Side-chain changes in a nanobody against an enterobacterial 2Fe-2S protein

The target was a 2Fe-2S iron-sulfur cluster-binding protein from Enterobacteriaceae, possibly a single domain of it: NDPSLRHKVIFAKSGREEIWTTDKGTLLNFGEKLGVKMPSGCRVGQCGSCSTKVIAGNVQHLNGVEPSDEGAWLTCQCIPAGDITIDA

The starting binder was a nanobody: QVQLVQSGGGLVQAGGSLRLSCAASVRLSHLIQVGWYRQAPGKQRELVADINSGGNTYYADSGKGRFTISRDNAKNTVYLQMNRLKPEDTAVYYCHALWYSDRLNSAWGQGTQVTVSS

The two are predicted to dock like this:
């Protein structure tokens, strides 16, 4: 890992702006540790319950998956690919 | 490539304890997050607990208060301590690791059977 990776994450619904680094884990775990309300379910990528819209920016999803038609991503399976804004 | 080798499962009576081990082929600091999942016959695989490289943990409700995830960086090993086991904890347990190397990558361990008898 590269612990120097740093990306700004804006949580639009909660009004939080925080810096993600690789030691924070997946986007889901990052948001939860901050106290942001994050949808979740199986956390293996099967149930879709952690689906969250990415309003701006990009994520790196496990297995190179592209975004859904509506720009939603499984936060349990991804990390920021740069600065992002998410609907959480 | 990251390889994960699991050990520590088996048969135990209800109320007992087991510790599962997941040894990584790389230093744990190279892994973004390591988790323990389980899958009982006929059910979806579900997360039990995970830990990121910064030491923060998450526990699913099914084992909260009974299970503890931890790391030993010197041994490149992540543990799941399972206490007060119940028959409904019977499943194959898998460790899973995420890491970044040009892209987000993952690997699963081989699986370890845990059987809790009443």
């Amino acid at each position: 890992n590269d612990p120097s990776l740093r990306h700004k994450v804006i949580f639009a619904k909660s009004g939080r702006e925080e810096i993600w680094t690789t030691d924070k884990g997946t986007l889901l775990n990052f948001g939860e540790k901050l106290g942001v309300k994050m949808p979740s379910g199986c956390r293996v990528g099967q149930c879709g319950s952690c689906s969250t819209k990415v309003i701006a920016g990009n994520v790196q999803h496990l297995n190179g998956v592209e975004p859904s038609d509506e720009g939603a991503w499984l936060t349990c399976q991804c990390i920021p690919a740069g600065d992002i804004t998410i609907d959480a | 490539q990251v390889q994960l080798v699991q050990s520590g499962g088996g048969l135990v009576q209800a109320g007992g304890s087991l510790r599962l081990s997941c040894a990584a082929s790389v230093r744990l600091s190279h892994l973004i997050q390591v988790g323990w999942y389980r899958q009982a016959p006929g059910k979806q695989r579900e997360l039990v607990a995970d830990i990121n490289s910064g030491g923060n943990t998450y526990y699913a409700d099914s084992g909260k208060g009974r299970f503890t995830i931890s790391r030993d960086n010197a041994k490149n090993t992540v543990y799941l301590q399972m206490n007060r086991l119940k028959p409904e904890d019977t499943a194959v347990y898998y460790c899973h690791a995420l890491w970044y190397s040009d892209r987000l990558n993952s690997a699963w361990g081989q699986g370890t059977q845990v059987t809790v008898s009443s």

The site was largely made of loops and helices. The binder's CDR1 and CDR2 faced the target's Asp23 to Lys33, its framework met the loop bearing Cys42, Arg43 and Val44, and CDR3 lay against Leu5, Gln60, Leu62 and Ile79. Numbering runs sequentially along each chain, not by an antibody scheme. Every structure and every judgment of binding here came from computation, not measurement. Each variant was built on, and compared with, the best design so far, and all swaps were in the binder.

(1) Ser53 to Gly in CDR2, with Asp102 to Tyr in CDR3, came out ahead in the prediction. Ser53 had only grazed target Thr22 and Asp23, whereas Gly53 formed a backbone-to-backbone hydrogen bond with Asp23, perhaps because glycine let the loop bend more freely. Position 102 stayed at the fringe of target Gln60. Both swaps were carried forward, their contributions unresolved.

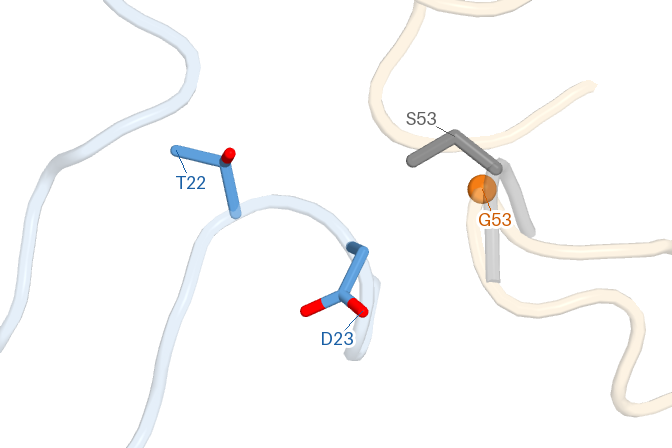
Ser53 to Gly near target Thr22 and Asp23, with the old side chain gray, the new one orange and target residues blue. Dashes in these pictures mark polar contacts in a single prediction; some don't hold up in repeat predictions, and the text doesn't count them.

(2) Gln33 to His, Tyr58 to Asn and Arg103 to Asn made a variant far less likely to bind, by the model, and it could not be placed reliably. Gln33 in CDR1 had hydrogen-bonded to target Asn29 and the Thr26 backbone, and Tyr58 in CDR2 had rested against target Arg43. These seemed likelier losses than Arg103, which scarcely reached target Gln60.

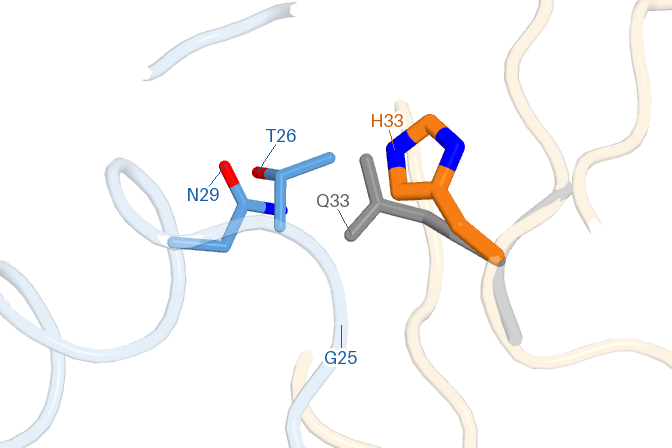
Gln33 to His, overlaid on the earlier pose, with target Gly25, Thr26 and Asn29.

(3) With Ile32 to Lys and Asn52 to Val, predicted affinity fell steeply and no dependable pose emerged. Ile32 had lain against target Gly25, while Asn52 had hydrogen-bonded to the backbone of target Asp23 and Lys24. Lysine may have brought charge into a spot suited to a nonpolar group, but this variant could not separate the swaps.

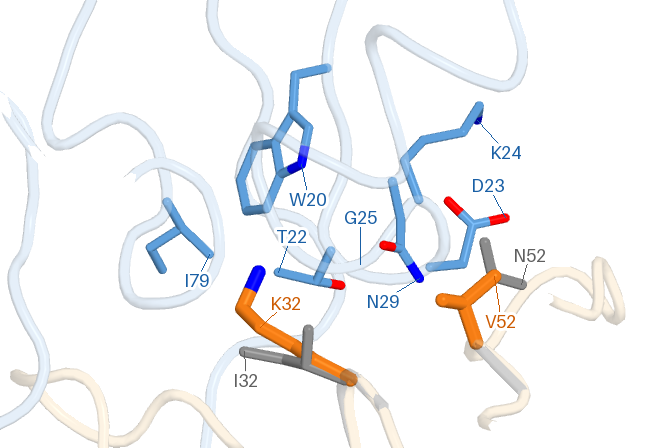
Asn52 to Val and Ile32 to Lys, overlaid on the earlier pose, around target Asp23, Lys24 and Gly25.

(4) Asn52 to Ser and Tyr100 to Phe were together expected to reduce affinity. The shorter Ser52 kept the hydrogen bond to the target's Asp23 backbone but not that to Lys24. In CDR3, Phe100 still met target Leu5 and added Gln60, but lost a backbone bond to Asn1. Framework contacts with target Arg43 and Val44 also lapsed, so the cost may have been spread across the interface.

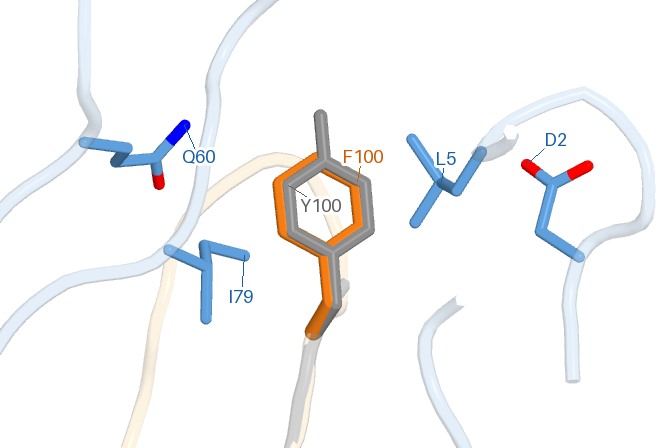
Tyr100 to Phe beside target Leu5, Gln60 and Ile79.

(5) Gly53 to Arg, paired with Asn105 to Leu, came out far behind in the prediction. Arg53 traded glycine's backbone bond for a salt bridge with target Asp23 and a hydrogen bond to Thr22, while position 105 remained marginal to target Leu62. The favorable-looking contacts did not explain the drop, although lost flexibility at 53 may have contributed.

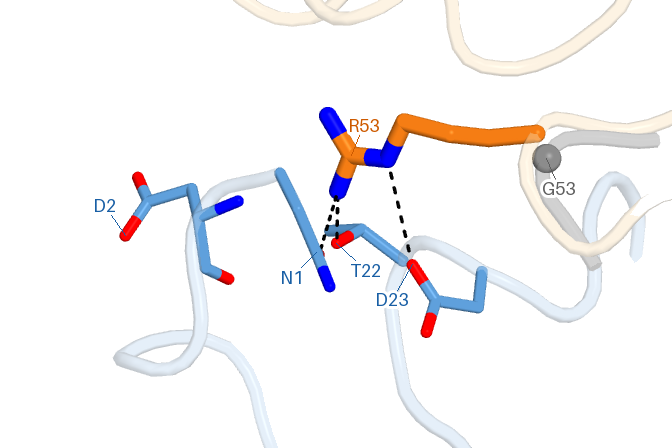
Gly53 to Arg beside target Thr22 and Asp23.

(6) Predicted affinity dropped sharply with Asn52 to Trp and Gly54 to Tyr, and the model found no trustworthy placement. Both original residues had hydrogen-bonded to the target backbone at Asp23. So close an approach probably left little room for large aromatic rings in this CDR2 turn.

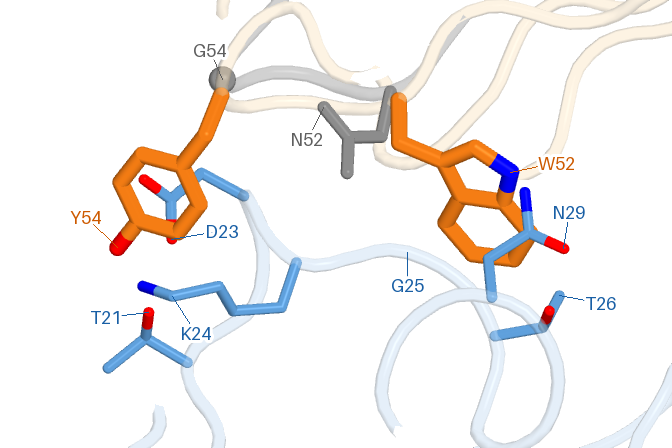
Asn52 to Trp and Gly54 to Tyr, overlaid on the earlier pose, near target Asp23, Lys24 and Gly25.

(7) Tyr100 to Ile, alone, made the design more likely to bind, by the model, and was retained. Tyrosine had leaned on target Leu5; isoleucine instead met Asn1, Thr22 and Ile79, keeping a backbone hydrogen bond to Asn1. Binder His96 gained a hydrogen bond to target Asn63, while binder Ile32 and Leu104 lost some packing. The benefit may therefore have come from a resettling of this particular interface as much as from local nonpolar fit.

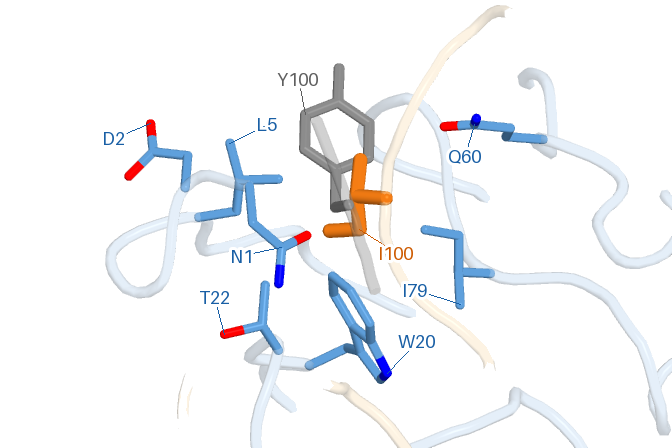
Tyr100 to Ile among target Asn1, Leu5, Thr22 and Ile79.

(8) Gly53 to Asp with Ser101 to Arg lowered predicted affinity. Gly53 by then only brushed target Asp23; Asp53 hydrogen-bonded to target Asn1 but set a negative charge against Asp23. Arg101 lost serine's backbone hydrogen bond to target Gln60 and found no lasting partner, and binder His96 let go of target Asn63. Either swap could have been responsible.

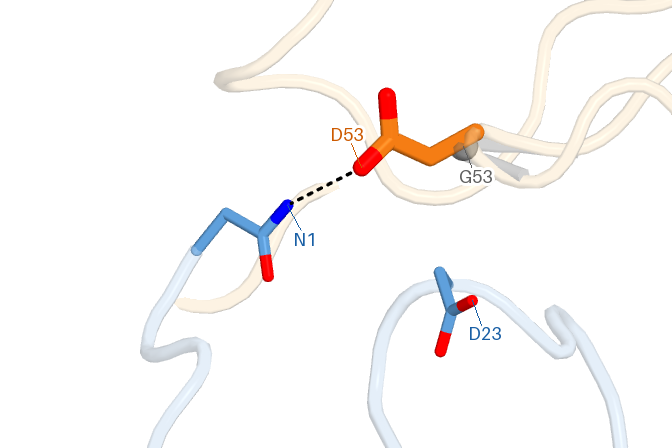
Gly53 to Asp near target Asn1 and Asp23.

(9) Ile32 to Pro, Gly53 to Lys and Ser106 to Thr were expected to reduce affinity greatly, and left the pose uncertain. Positions 32 and 53 had been making only light contact, but Ser106 in CDR3 had hydrogen-bonded to target Asn63. Proline could have distorted CDR1, lysine stiffened the CDR2 turn, or threonine's methyl crowded Asn63.

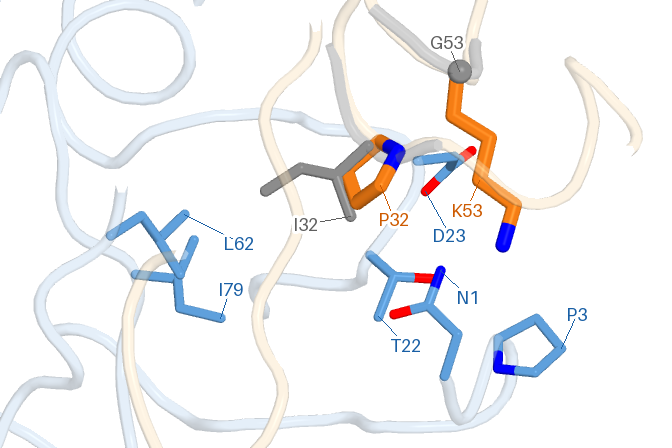
Ile32 to Pro and Gly53 to Lys, overlaid on the earlier pose, near target Thr22, Asp23 and Ile79.

(10) The variant with Tyr102 to His and Ser106 to Leu fell far behind in the prediction. His102, like tyrosine, hardly reached target Gln60. Leu106, lacking a hydroxyl, lost the hydrogen bond to target Asn63 and merely skimmed Leu62. The pose shifted, and binder His96 also left Asn63, suggesting that a small polar residue at 106 helped hold this edge.

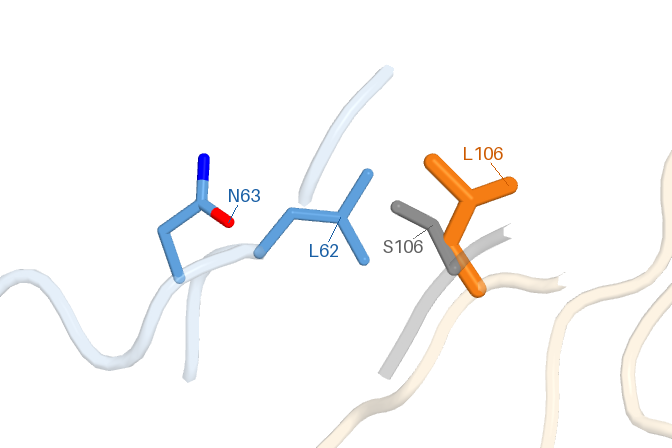
Ser106 to Leu beside target Leu62 and Asn63.

(11) His30 to Ser, Asn52 to Val and Leu104 to Lys raised predicted affinity, and all were kept. Val52 gave up hydrogen bonds to the target backbone but nestled against Lys24, Gly25 and Asn29, and binder Gln33 gained a bond to the target's Thr26 side chain. Ser30 lost a backbone bond to target Asn1, and position 104 had no stable contact before or after. No swap could be credited alone, but valine was tolerated here, which pointed to Lys32 as the likelier problem in variant 3.

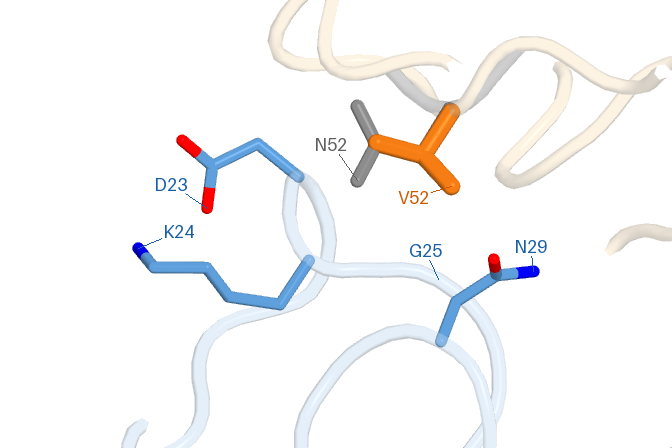
Asn52 to Val against target Asp23, Lys24, Gly25 and Asn29.

(12) Asn56 to Lys and His96 to Val were expected to enhance affinity, and both were carried forward. Lys56 in CDR2 lay along target Lys33 as asparagine had, despite the like charges. Val96 surrendered histidine's hydrogen bond to target Asn63, while framework Tyr37 left target Arg43 and bonded to Asn63 and Gln77. The smaller valine may have made room for that exchange.

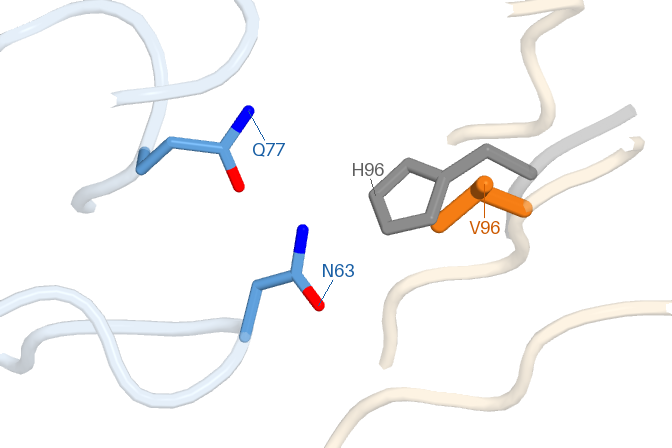
His96 to Val near target Asn63 and Gln77.

(13) Ser101 to Leu left the design less likely to bind, by the model. As with arginine in variant 8, the backbone hydrogen bond to target Gln60 vanished and no steady contact replaced it. Binder Gln33 also lost its bond to the target's Thr26 side chain, and new CDR1 contacts did not compensate. Since the Gln60 bond used the binder's main chain, serine probably mattered through the loop shape it allowed.

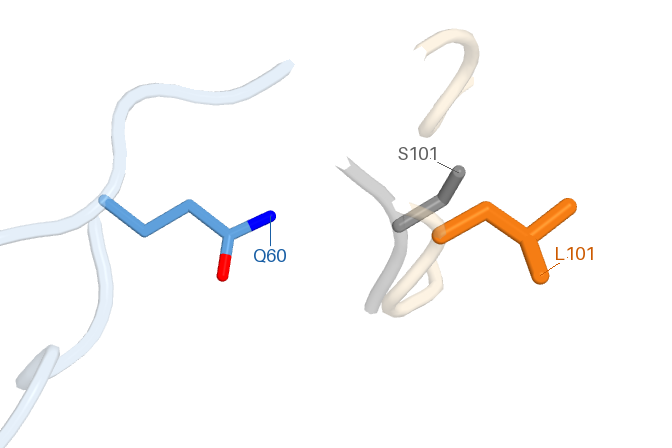
Ser101 to Leu near target Gln60.

(14) Combining Gln33 to Lys, Val52 to Glu and Tyr58 to Trp caused a large fall in predicted affinity, with no reliable complex. Gln33 had hydrogen-bonded to target Thr26 and Asn29, and Tyr58 to target Arg43. Lysine cannot accept hydrogen bonds as glutamine does, tryptophan lacks the hydroxyl, and glutamate put charge where Val52 had fitted closely. Any of these might have sufficed.

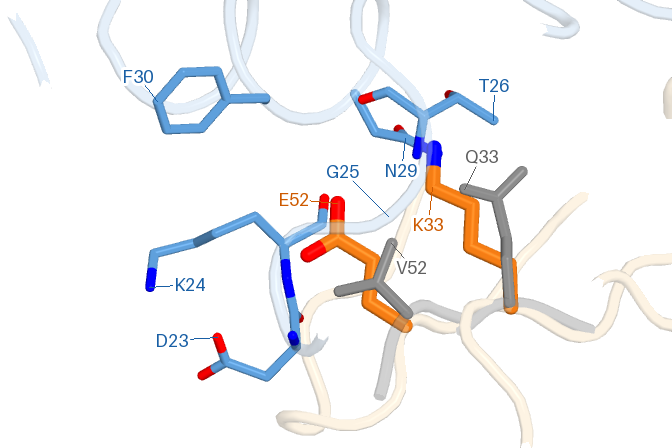
Gln33 to Lys and Val52 to Glu, overlaid on the earlier pose, near target Lys24, Gly25, Thr26 and Asn29.

(15) Lys56 to Glu, together with Ser101 to Leu, came out behind in the prediction. Glu56 added a salt bridge to the existing contact with target Lys33, but Leu101 again lost the bond to target Gln60. The outcome resembled that of Leu101 alone, so the charge pair offered no evident rescue, perhaps because such pairs gain little when exposed to water.

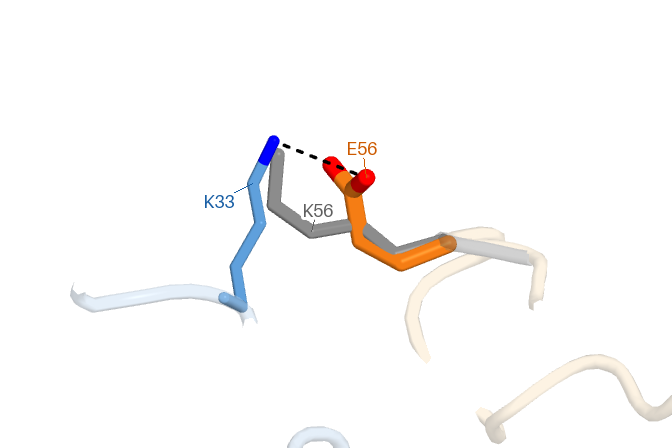
Lys56 to Glu beside target Lys33.

(16) Returning Ile100 to Tyr left predicted affinity about the same, and isoleucine stayed. Tyrosine kept the contact with target Ile79 and exchanged Thr22 for Leu5. Binder Ile32 gained contact with Ile79, while binder Gln33 lost its bond to the target's Thr26 side chain. Isoleucine's advantage in variant 7 thus appeared to depend on the surrounding sequence.

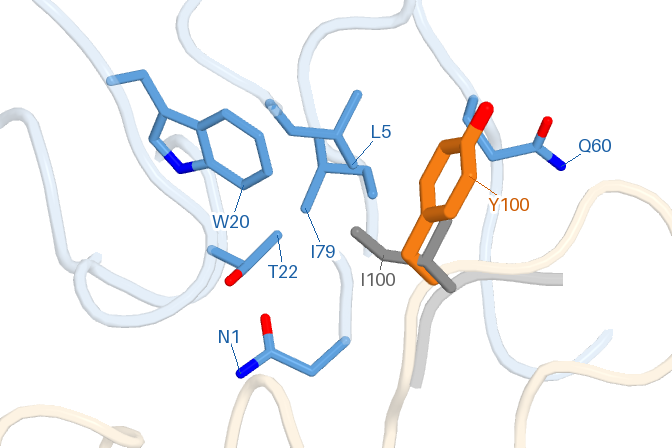
Ile100 to Tyr among target Leu5, Thr22 and Ile79.

(17) Gln33 to Ile, Val52 to Ser and Ile100 to Phe made binding much less likely, by the model, and no convincing pose was found. Isoleucine could not supply glutamine's hydrogen bonds to target Thr26 and Asn29. Ser52 and Phe100 had appeared together in variant 4 with a milder loss and a defined pose, which cast suspicion on Ile33, although the background had changed.

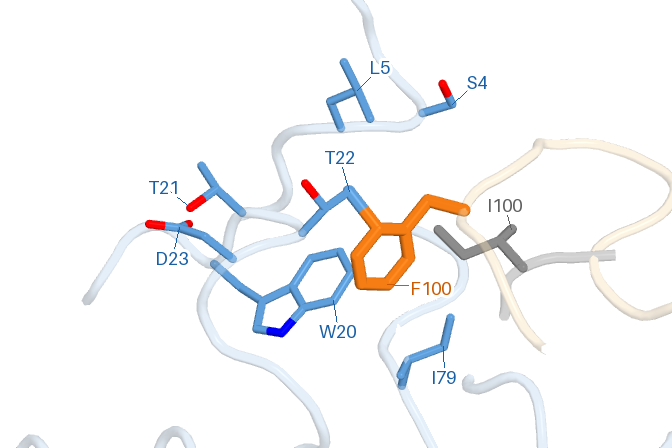
Ile100 to Phe, overlaid on the earlier pose, near target Leu5, Thr22 and Ile79.

The best design overall was variant 12, which came out far ahead of the start in the prediction and had a confidently modelled interface. It carried Ser30, Val52, Gly53, Lys56, Val96, Ile100, Tyr102 and Lys104: QVQLVQSGGGLVQAGGSLRLSCAASVRLSSLIQVGWYRQAPGKQRELVADIVGGGKTYYADSGKGRFTISRDNAKNTVYLQMNRLKPEDTAVYYCVALWISYRKNSAWGQGTQVTVSS

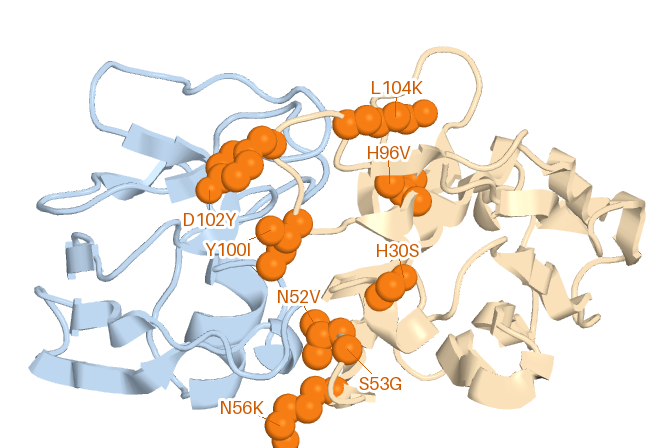
The final complex, with the target pale blue, the binder pale orange and side chains that differ from the start as orange spheres.

Against this target, the predictions favored polar anchors flanked by compact side chains. Binder Gln33 and Asp50 supplied hydrogen bonds to target Asn29, with Gln33 also holding Thr26, and Tyr58 engaged target Arg43. Next to target Asp23 to Gly25, the preferred arrangement was nonpolar Ile32 and Val52 with glycines at 53 and 54. Position 100 accepted isoleucine or tyrosine against target Ile79, while a small serine at 101 preserved the backbone bond to target Gln60. Target Asn63 gathered hydrogen bonds from binder Tyr37, Asn105, Ser106 and Trp108, with Leu98 alongside, and framework Arg45 and Leu47 held the target loop from Cys42 to Gln46.

The predictions argued against replacing Gln33, putting bulk or charge at 52 to 54, placing lysine or proline at 32, and enlarging Ser101 or Ser106. Of these, only the cost at 101 was isolated by a single swap. Salt bridges to target Asp23 or Lys33 appeared only in variants that fell behind, so the model gave no reason to pursue them at the expense of close backbone fit.